A binder to this site on the bacterial 2-amino-1-hydroxyethylphosphonate dioxygenase (glycine-forming) faces a largely polar surface. Arginines, glutamines and glutamates surround a tyrosine and a short loop, and covering them means replacing the hydrogen bonds they make with water.

Target: MPTPAQIIDSTFALYAHHGSDDYIGEAITQLEHMSQAAQLAMAEGFDDEVVLAAFFHDIGHLCGGDASMGGYGVVSHERIGAEYLRRCGFGERMARLVQYHVEAKRYLTLRQAGYYQRLSEASRRTLEYQGGVMSEAEADAFERDPLFEVSLRMREWDERAKEVGVPVVDLDGLKQRALALL

Starting antibody Fv: VH: QVQLVQSGGEVKKPGASVKVSCKASGYNITASVISWVRQAPGQGLEWMGWILPSDGFTKYAQKVQGRVSMTIDTHTSTANMELRSLRSDDTAVYYCAKGPDFDDDDGDYTNLEVWGQGTTVTVSS VL: DVVMTQSPLSLPVTLGQPASISCRSSQSILDSDGNYLLSWFQQRPGQSPRRLIYKVSNRASGVPDRFSGSGSGTDFTLKISRVEAEDVGVYYCMQDYYLPLTFGGGTKVEIK

Here is the predicted structure of the unmutated complex.
Amino acid sequence: MPTPAQIIDSTFALYAHHGSDDYIGEAITQLEHMSQAAQLAMAEGFDDEVVLAAFFHDIGHLCGGDASMGGYGVVSHERIGAEYLRRCGFGERMARLVQYHVEAKRYLTLRQAGYYQRLSEASRRTLEYQGGVMSEAEADAFERDPLFEVSLRMREWDERAKEVGVPVVDLDGLKQRALALL
Amino acid sequence: QVQLVQSGGEVKKPGASVKVSCKASGYNITASVISWVRQAPGQGLEWMGWILPSDGFTKYAQKVQGRVSMTIDTHTSTANMELRSLRSDDTAVYYCAKGPDFDDDDGDYTNLEVWGQGTTVTVSS
Amino acid sequence: DVVMTQSPLSLPVTLGQPASISCRSSQSILDSDGNYLLSWFQQRPGQSPRRLIYKVSNRASGVPDRFSGSGSGTDFTLKISRVEAEDVGVYYCMQDYYLPLTFGGGTKVEIK
Repeated sequence: MPTPAQIIDSTFALYAHHGSDDYIGEAITQLEHMSQAAQLAMAEGFDDEVVLAAFFHDIGHLCGGDASMGGYGVVSHERIGAEYLRRCGFGERMARLVQYHVEAKRYLTLRQAGYYQRLSEASRRTLEYQGGVMSEAEADAFERDPLFEVSLRMREWDERAKEVGVPVVDLDGLKQRALALL
Repeated sequence: QVQLVQSGGEVKKPGASVKVSCKASGYNITASVISWVRQAPGQGLEWMGWILPSDGFTKYAQKVQGRVSMTIDTHTSTANMELRSLRSDDTAVYYCAKGPDFDDDDGDYTNLEVWGQGTTVTVSS
Repeated sequence: DVVMTQSPLSLPVTLGQPASISCRSSQSILDSDGNYLLSWFQQRPGQSPRRLIYKVSNRASGVPDRFSGSGSGTDFTLKISRVEAEDVGVYYCMQDYYLPLTFGGGTKVEIK
């Protein structure tokens, strides 16, 4: 059984090995994208579980899934990432926030007028692979989820985390925060 | 400049279908959302739905869901709205309207910037 | 659905005098960039609607500067500083943040 420290080292090693890969359709790396999402969560004053959910939200792209969304990333990366974090011993709240960042996209496409047009080409192209626009019933259920409001914030950070030239977050600091949650 | 010119008015019986066309000129039809809005006699404005011409993505208002189809013919720069199973309360003026072009410098996505002249559809028994 | 409530429903005005129309949304229409997505439309008798104002206070191209918009939160106002005969018609607010797009019930402006 790996120790919490070994789990954290293995998890962050995914970023060291694969995190310099290009974030698909953008001028930044996977690490830069996820680092910026974490920084946005910290700037808004969220707790460490949310901050780390933002940092880990695309970790499923780093986990080596086999299927591709027509060159736009790993099919079901949000579920792969959520399951990876569960296997690491992180709480259900973090895993659900990671999984729900795709559900939030599906929801906002249904409910928010300008949302679809503001999506990147990659995010628009992948919508069908991710289940498409939410049904009214799915949206009603999602609105009742305790994580609904935070999931919408997660999606906003995901959409905004595309700035060129932003320094990567203090990774040693994030490791310590993650260790404390295990 | 930018114009949306709609097809002529129609008189229909209950249960029939109507197709209203909206021809765009002065811009690339794939560059913005096309919405359809209707107005029953003496009443206010009701949004029916929209289509993104670049990929055909649509969203319909729930009241007309299942009876409406919105399509684009990019070759003729024409948006079409078909309403099926007409009822007398579908009697209205039907408008197409476009939002601003995507990738404008200001990133503005506000809807219903430019309107067609309207198409009167009368459904009478 | 977001409900847009306009007042008054009917607004008789004297030529050359100011006019003010109120609109209230049933929930916030503030986007992530800090803009309230509220538009105003004018419909003259027998004509299609024309957008006057978007994002609360931005005049659309060709709209005279006697039209102005203001507001924040859920409360918004269209003002006409000096009403002219051509301003007769029905005015609608619309929220542009949530789907479905929803309009207020309209305010009919008439010359007394």

Every structure and effect on binding here is computed by a model, not measured. Numbering runs sequentially along each chain, and each mutant is compared with the parent sequence, the best design so far.

## Mutant 1

What does light-chain Y97L do in CDR-L3?

Prediction: It is inferior by the score. The tyrosine packs and hydrogen-bonds with target Q112 while its backbone bonds to that of target A113. Leucine yields no reliable pose, perhaps for lack of the ring and hydroxyl.

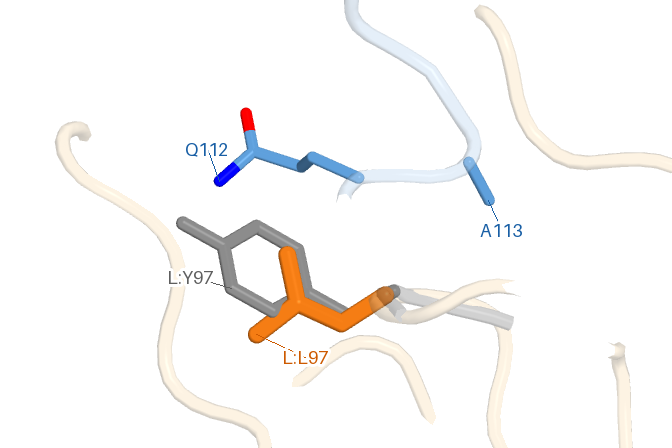
Light-chain Y97L near target Q112 and A113, with the old side chain gray, the new one orange and the target blue. Only one of the repeated predictions is pictured each time, with dashes for its possible hydrogen bonds; the text goes by what most predictions agree on, which may be fewer bonds.

## Mutant 2

How does light-chain L101D, in the same loop, fare?

Prediction: The calculation strongly disfavors it. Leucine only grazes target A113, yet with aspartate the antibody cannot be placed confidently. A charge here may disturb the loop's own packing.

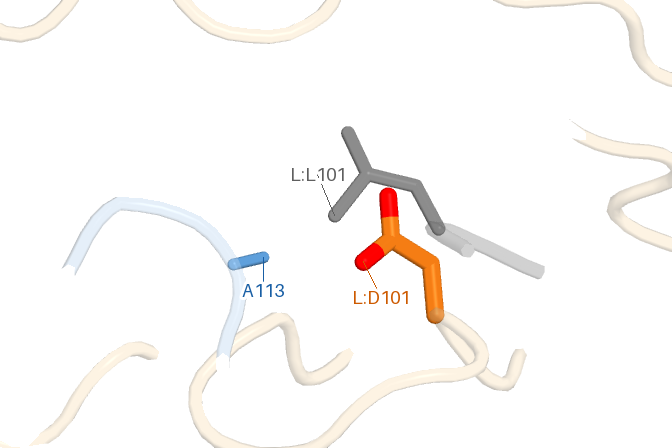
Light-chain L101D near target A113.

## Mutant 3

What follows from light-chain Y98V?

Prediction: This swap is far inferior by the score. Tyrosine brushes target R111, Q112 and A113, and valine leaves the pose uncertain. Such faint contacts do not explain so large a loss.

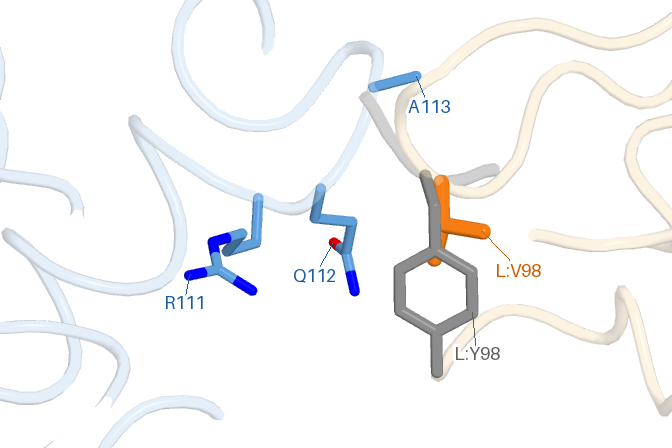
Light-chain Y98V near target R111, Q112 and A113.

## Mutant 4

What about heavy-chain F102Y/Y109Q/N111M with light-chain Y98E?

Prediction: The set is heavily disfavored. In CDR-H3, F102 and Y109 rest against target Q117, Y109 also meets target R118, and N111 skims target A113. No dependable pose remains. Losing rings at heavy-chain 109 and light-chain 98 may matter, but no swap is isolated.

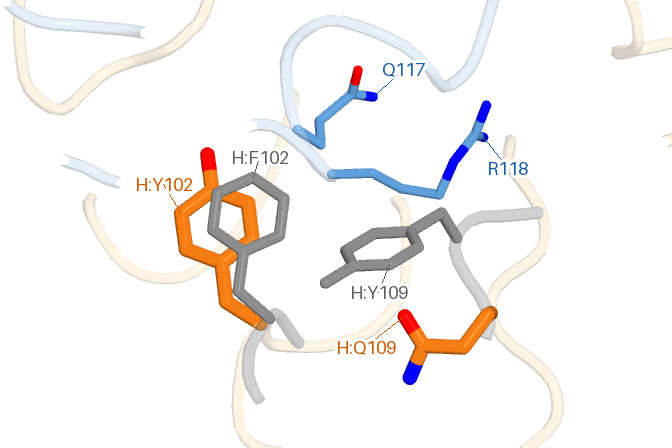
Heavy-chain F102Y/Y109Q overlaid on the parent's pose, near target Q117 and R118.

## Mutant 5

How does light-chain L101N compare?

Prediction: By the score, it is far inferior. Leucine's glancing contact with target A113 gives way to an uncertain pose. Since neutral asparagine fares like aspartate, lost hydrophobicity is a likelier cause than charge alone.

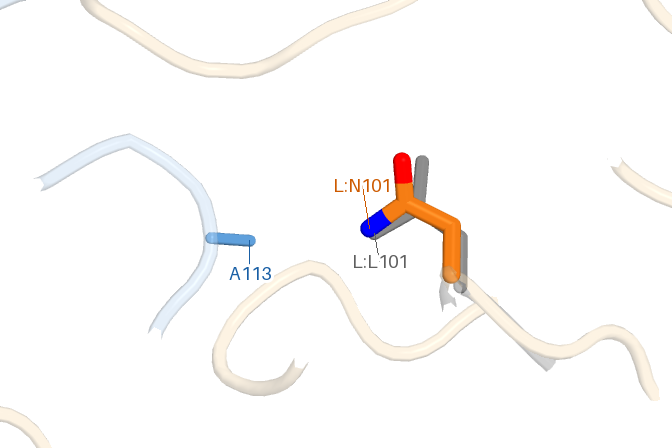
Light-chain L101N near target A113.

## Mutant 6

What does heavy-chain L52N do in CDR-H2?

Prediction: It is strongly disfavored by the calculation. Leucine lies against target Y116, whereas asparagine gives no trustworthy pose. The amide may surrender that packing without gaining anything in return.

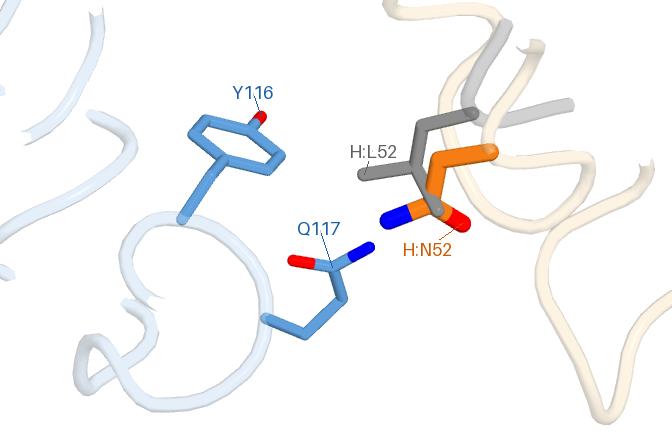
Heavy-chain L52N near target Y116 and Q117.

## Mutant 7

What comes of lengthening a CDR-H2 acid with heavy-chain D55E?

Prediction: The mutant is superior by the score and becomes the parent sequence. Aspartate packs and hydrogen-bonds with target Y116, while glutamate only grazes target E128. The pose shifts: heavy-chain W50 gains target A113, heavy-chain F102 gains target Y116 and R124, and heavy-chain F57 leaves target T109 and Y116. The benefit plausibly comes from this rearrangement.

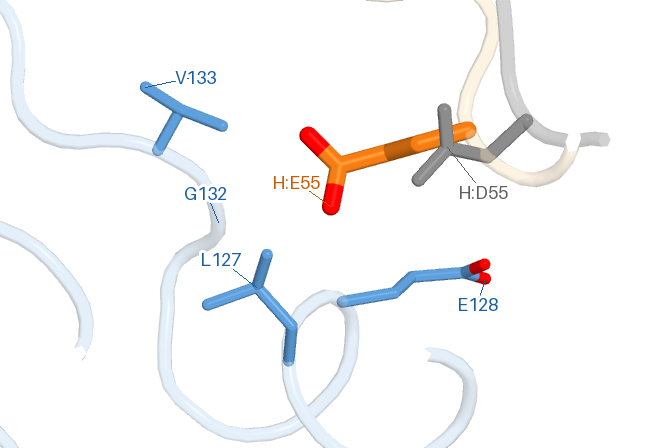
Heavy-chain D55E, with the old binder overlaid on the new pose, near target L127, E128 and V133.

## Mutant 8

How does light-chain L99N fare in CDR-L3?

Prediction: The calculation disfavors it sharply. Leucine packs against target A113 and pairs its backbone with that of target R111. With asparagine the pose is unresolved, leaving the cause unclear.

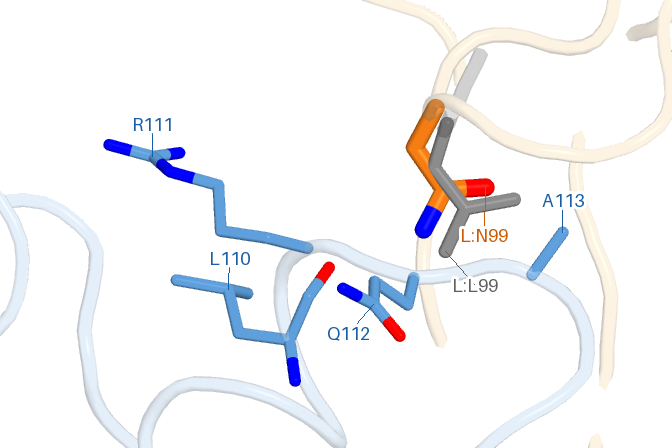
Light-chain L99N overlaid on the parent's pose, near target L110 to A113.

## Mutant 9

What happens with heavy-chain F57I in CDR-H2?

Prediction: It scores as far inferior. Phenylalanine contacts target V133, and isoleucine produces no convincing pose. Both are hydrophobic, so the ring's reach or flatness probably matters.

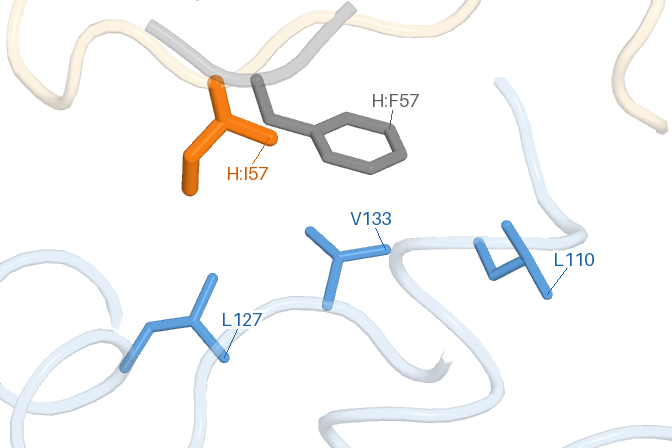
Heavy-chain F57I near target L110, L127 and V133.

## Mutant 10

What does heavy-chain D108G do in CDR-H3?

Prediction: This swap is heavily disfavored. Aspartate has no lasting target contact, so contacts cannot explain why the pose becomes uncertain. Glycine may loosen the loop.

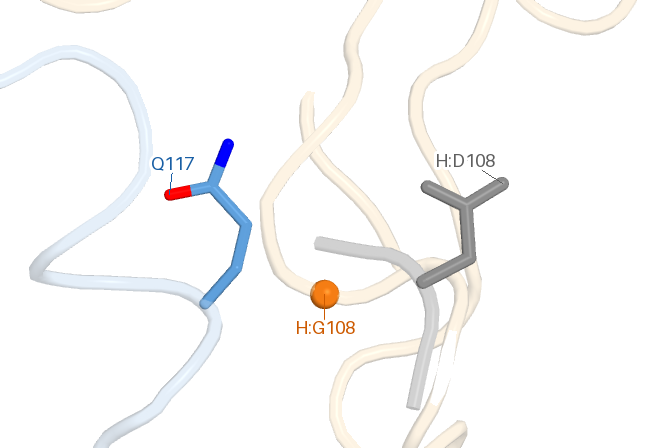
Heavy-chain D108G overlaid on the parent's pose, near target Q117.

## Mutant 11

How does light-chain S32F fare in CDR-L1?

Prediction: The score is essentially unchanged, and serine stays. Serine touches target E156, while phenylalanine spans target R153, E156 and R160. Heavy-chain Y109 also gains target G114. The cost of covering charged groups may offset the added packing.

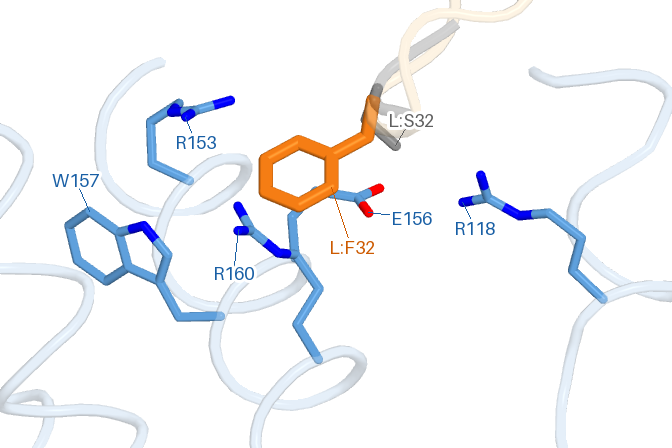
Light-chain S32F near target R153, E156 and R160.

## Mutant 12

What follows from adding a methyl to CDR-H2 with heavy-chain S54T?

Prediction: The calculation favors it, and it joins the parent sequence. Serine hydrogen-bonds to target Y116. Threonine instead packs against that ring and bonds to target E128, suggesting that both methyl and hydroxyl find a use.

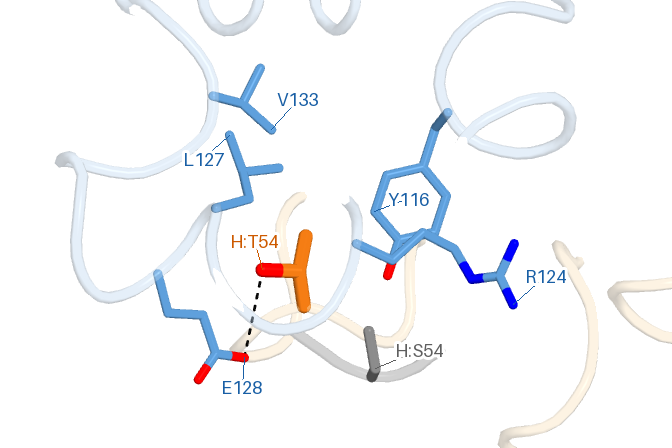
Heavy-chain S54T near target Y116 and E128.

## Mutant 13

What does light-chain S32F do in this parent sequence?

Prediction: It comes out about level and is not kept. A hydrogen bond to target R118 is exchanged for packing against target R153 and E156, apparently an even trade.

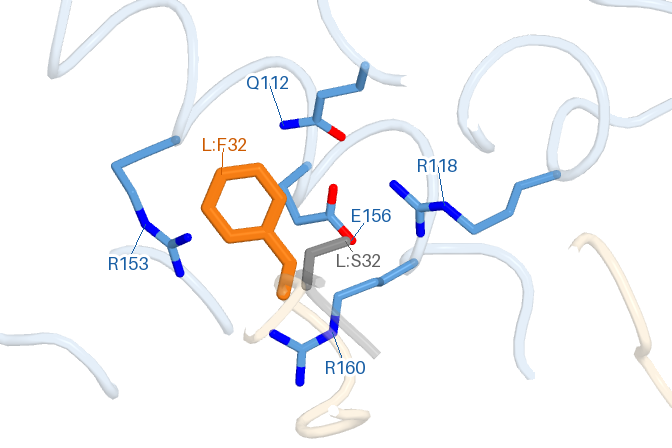
Light-chain S32F near target R118, R153 and E156.

## Mutant 14

What about heavy-chain V33G/D103P/Y109R with light-chain Y97F?

Prediction: Together they are far inferior by the score. The heavy-chain swaps remove valine's packing against target Q117, aspartate's salt bridge to target R124, and the ring lying along target G114, Q117 and R118. The light-chain swap deletes a hydroxyl beside target Q112. No reliable pose emerges, and the blame cannot be divided.

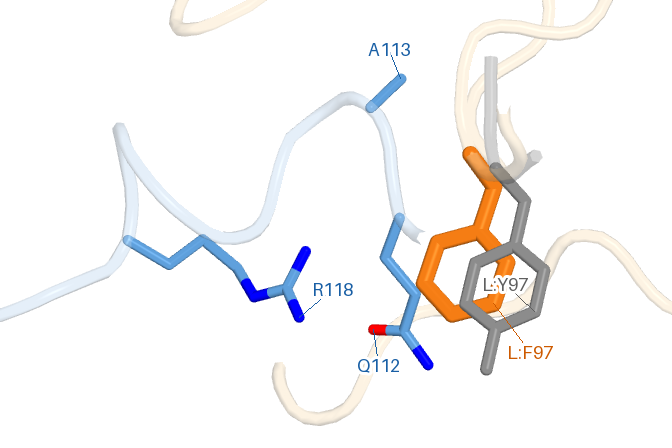
Light-chain Y97F near target Q112, A113 and R118.

## Mutant 15

How does light-chain L99N fare alongside heavy-chain T54?

Prediction: It is strongly disfavored. Asparagine keeps leucine's contacts and adds a hydrogen bond to the backbone of target L110. Elsewhere, heavy-chain P53 and T54 stop packing against target Y116, although T54 now hydrogen-bonds to it. The local contacts do not explain the loss, but these distant changes might.

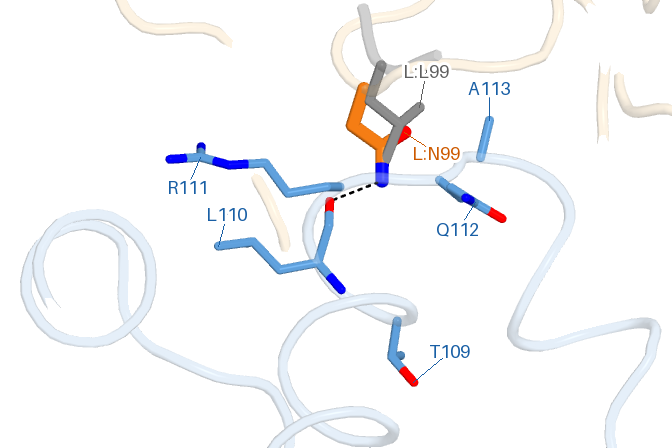
Light-chain L99N near target L110, R111 and A113.

## Mutant 16

What happens with heavy-chain T54I?

Prediction: The score marks it as far inferior. Isoleucine touches target R124, giving up threonine's packing with target Y116 and bond to target E128. Heavy-chain P53 also loses target Y116, and light-chain S32 loses target R118. A small hydroxyl-bearing residue seems to suit this spot.

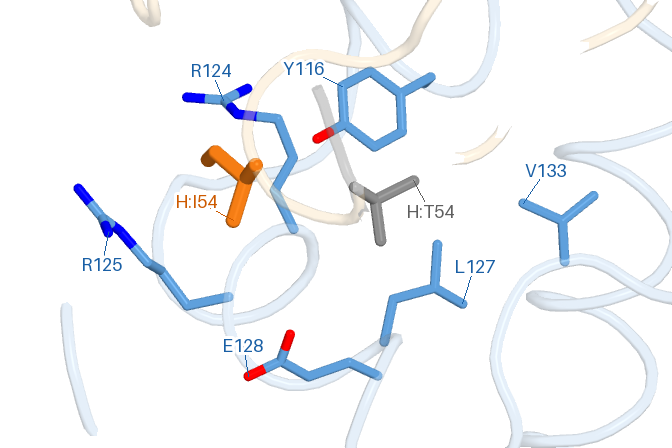
Heavy-chain T54I near target Y116, R124 and E128.

## Mutant 17

What about heavy-chain L52D/E55D with light-chain S32F/L99N?

Prediction: The set is favored by the calculation and carried forward. In a shifted pose, both aspartates form salt bridges with target R124 and pack against target Y116. Heavy-chain D52 adds a hydrogen bond to target Q117, while D55 bonds to target Y116, replacing a glutamate that sat near the like charge of target E128.

Light-chain F32 trades target R118 for R153 and E156, and light-chain N99 adds a bond to the backbone of target L110. Heavy-chain F57 regains target T109 and Y116, while heavy-chain P53 and T54 lose their packing against that tyrosine. Charge pairing could explain why heavy-chain 52 accepts aspartate here after rejecting asparagine, but no single swap can take the credit.

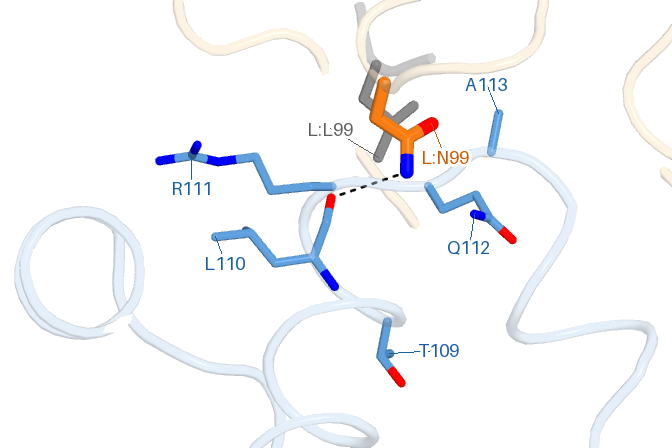
Light-chain L99N near target T109 to A113.

## What this target wants

Mutant 17 is the best design overall, far superior to the start by the score. It carries heavy-chain L52D/S54T and light-chain S32F/L99N, with heavy-chain 55 back at aspartate.

Final sequence: VH: QVQLVQSGGEVKKPGASVKVSCKASGYNITASVISWVRQAPGQGLEWMGWIDPTDGFTKYAQKVQGRVSMTIDTHTSTANMELRSLRSDDTAVYYCAKGPDFDDDDGDYTNLEVWGQGTTVTVSS VL: DVVMTQSPLSLPVTLGQPASISCRSSQSILDFDGNYLLSWFQQRPGQSPRRLIYKVSNRASGVPDRFSGSGSGTDFTLKISRVEAEDVGVYYCMQDYYNPLTFGGGTKVEIK

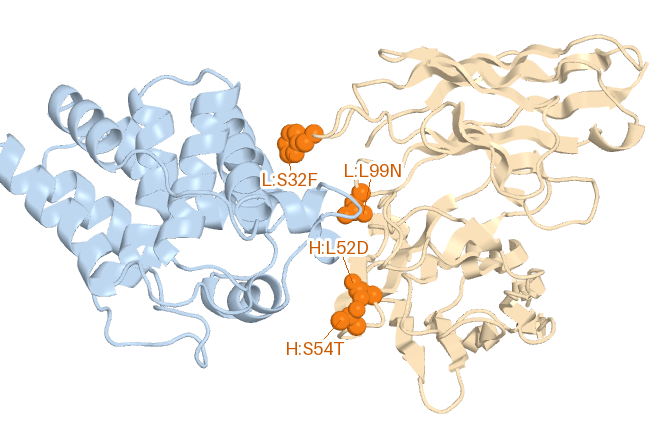
The final complex, with the target pale blue, the binder pale orange and side chains that differ from the start as orange spheres.

The predictions favor a binder that surrounds target Y116 and Q117 with packing from heavy-chain V33 and the aromatics W50, F57, F102 and Y109. In the best model, short acids at heavy-chain 52 and 55 face target R124, and light-chain D33 pairs with target R160. Light-chain Y97 and N99 hydrogen-bond along target L110 to A113. Threonine is preferred at heavy-chain 54, while light-chain 32 tolerates serine or phenylalanine.

The calculations argue against aliphatic replacements for heavy-chain F57 or light-chain Y97 and Y98, polar residues at light-chain 101, glycine at heavy-chain 108 and isoleucine at heavy-chain 54. Light-chain L99N is disfavored alone yet belongs to the best combination, so a swap's predicted value depends on the sequence around it.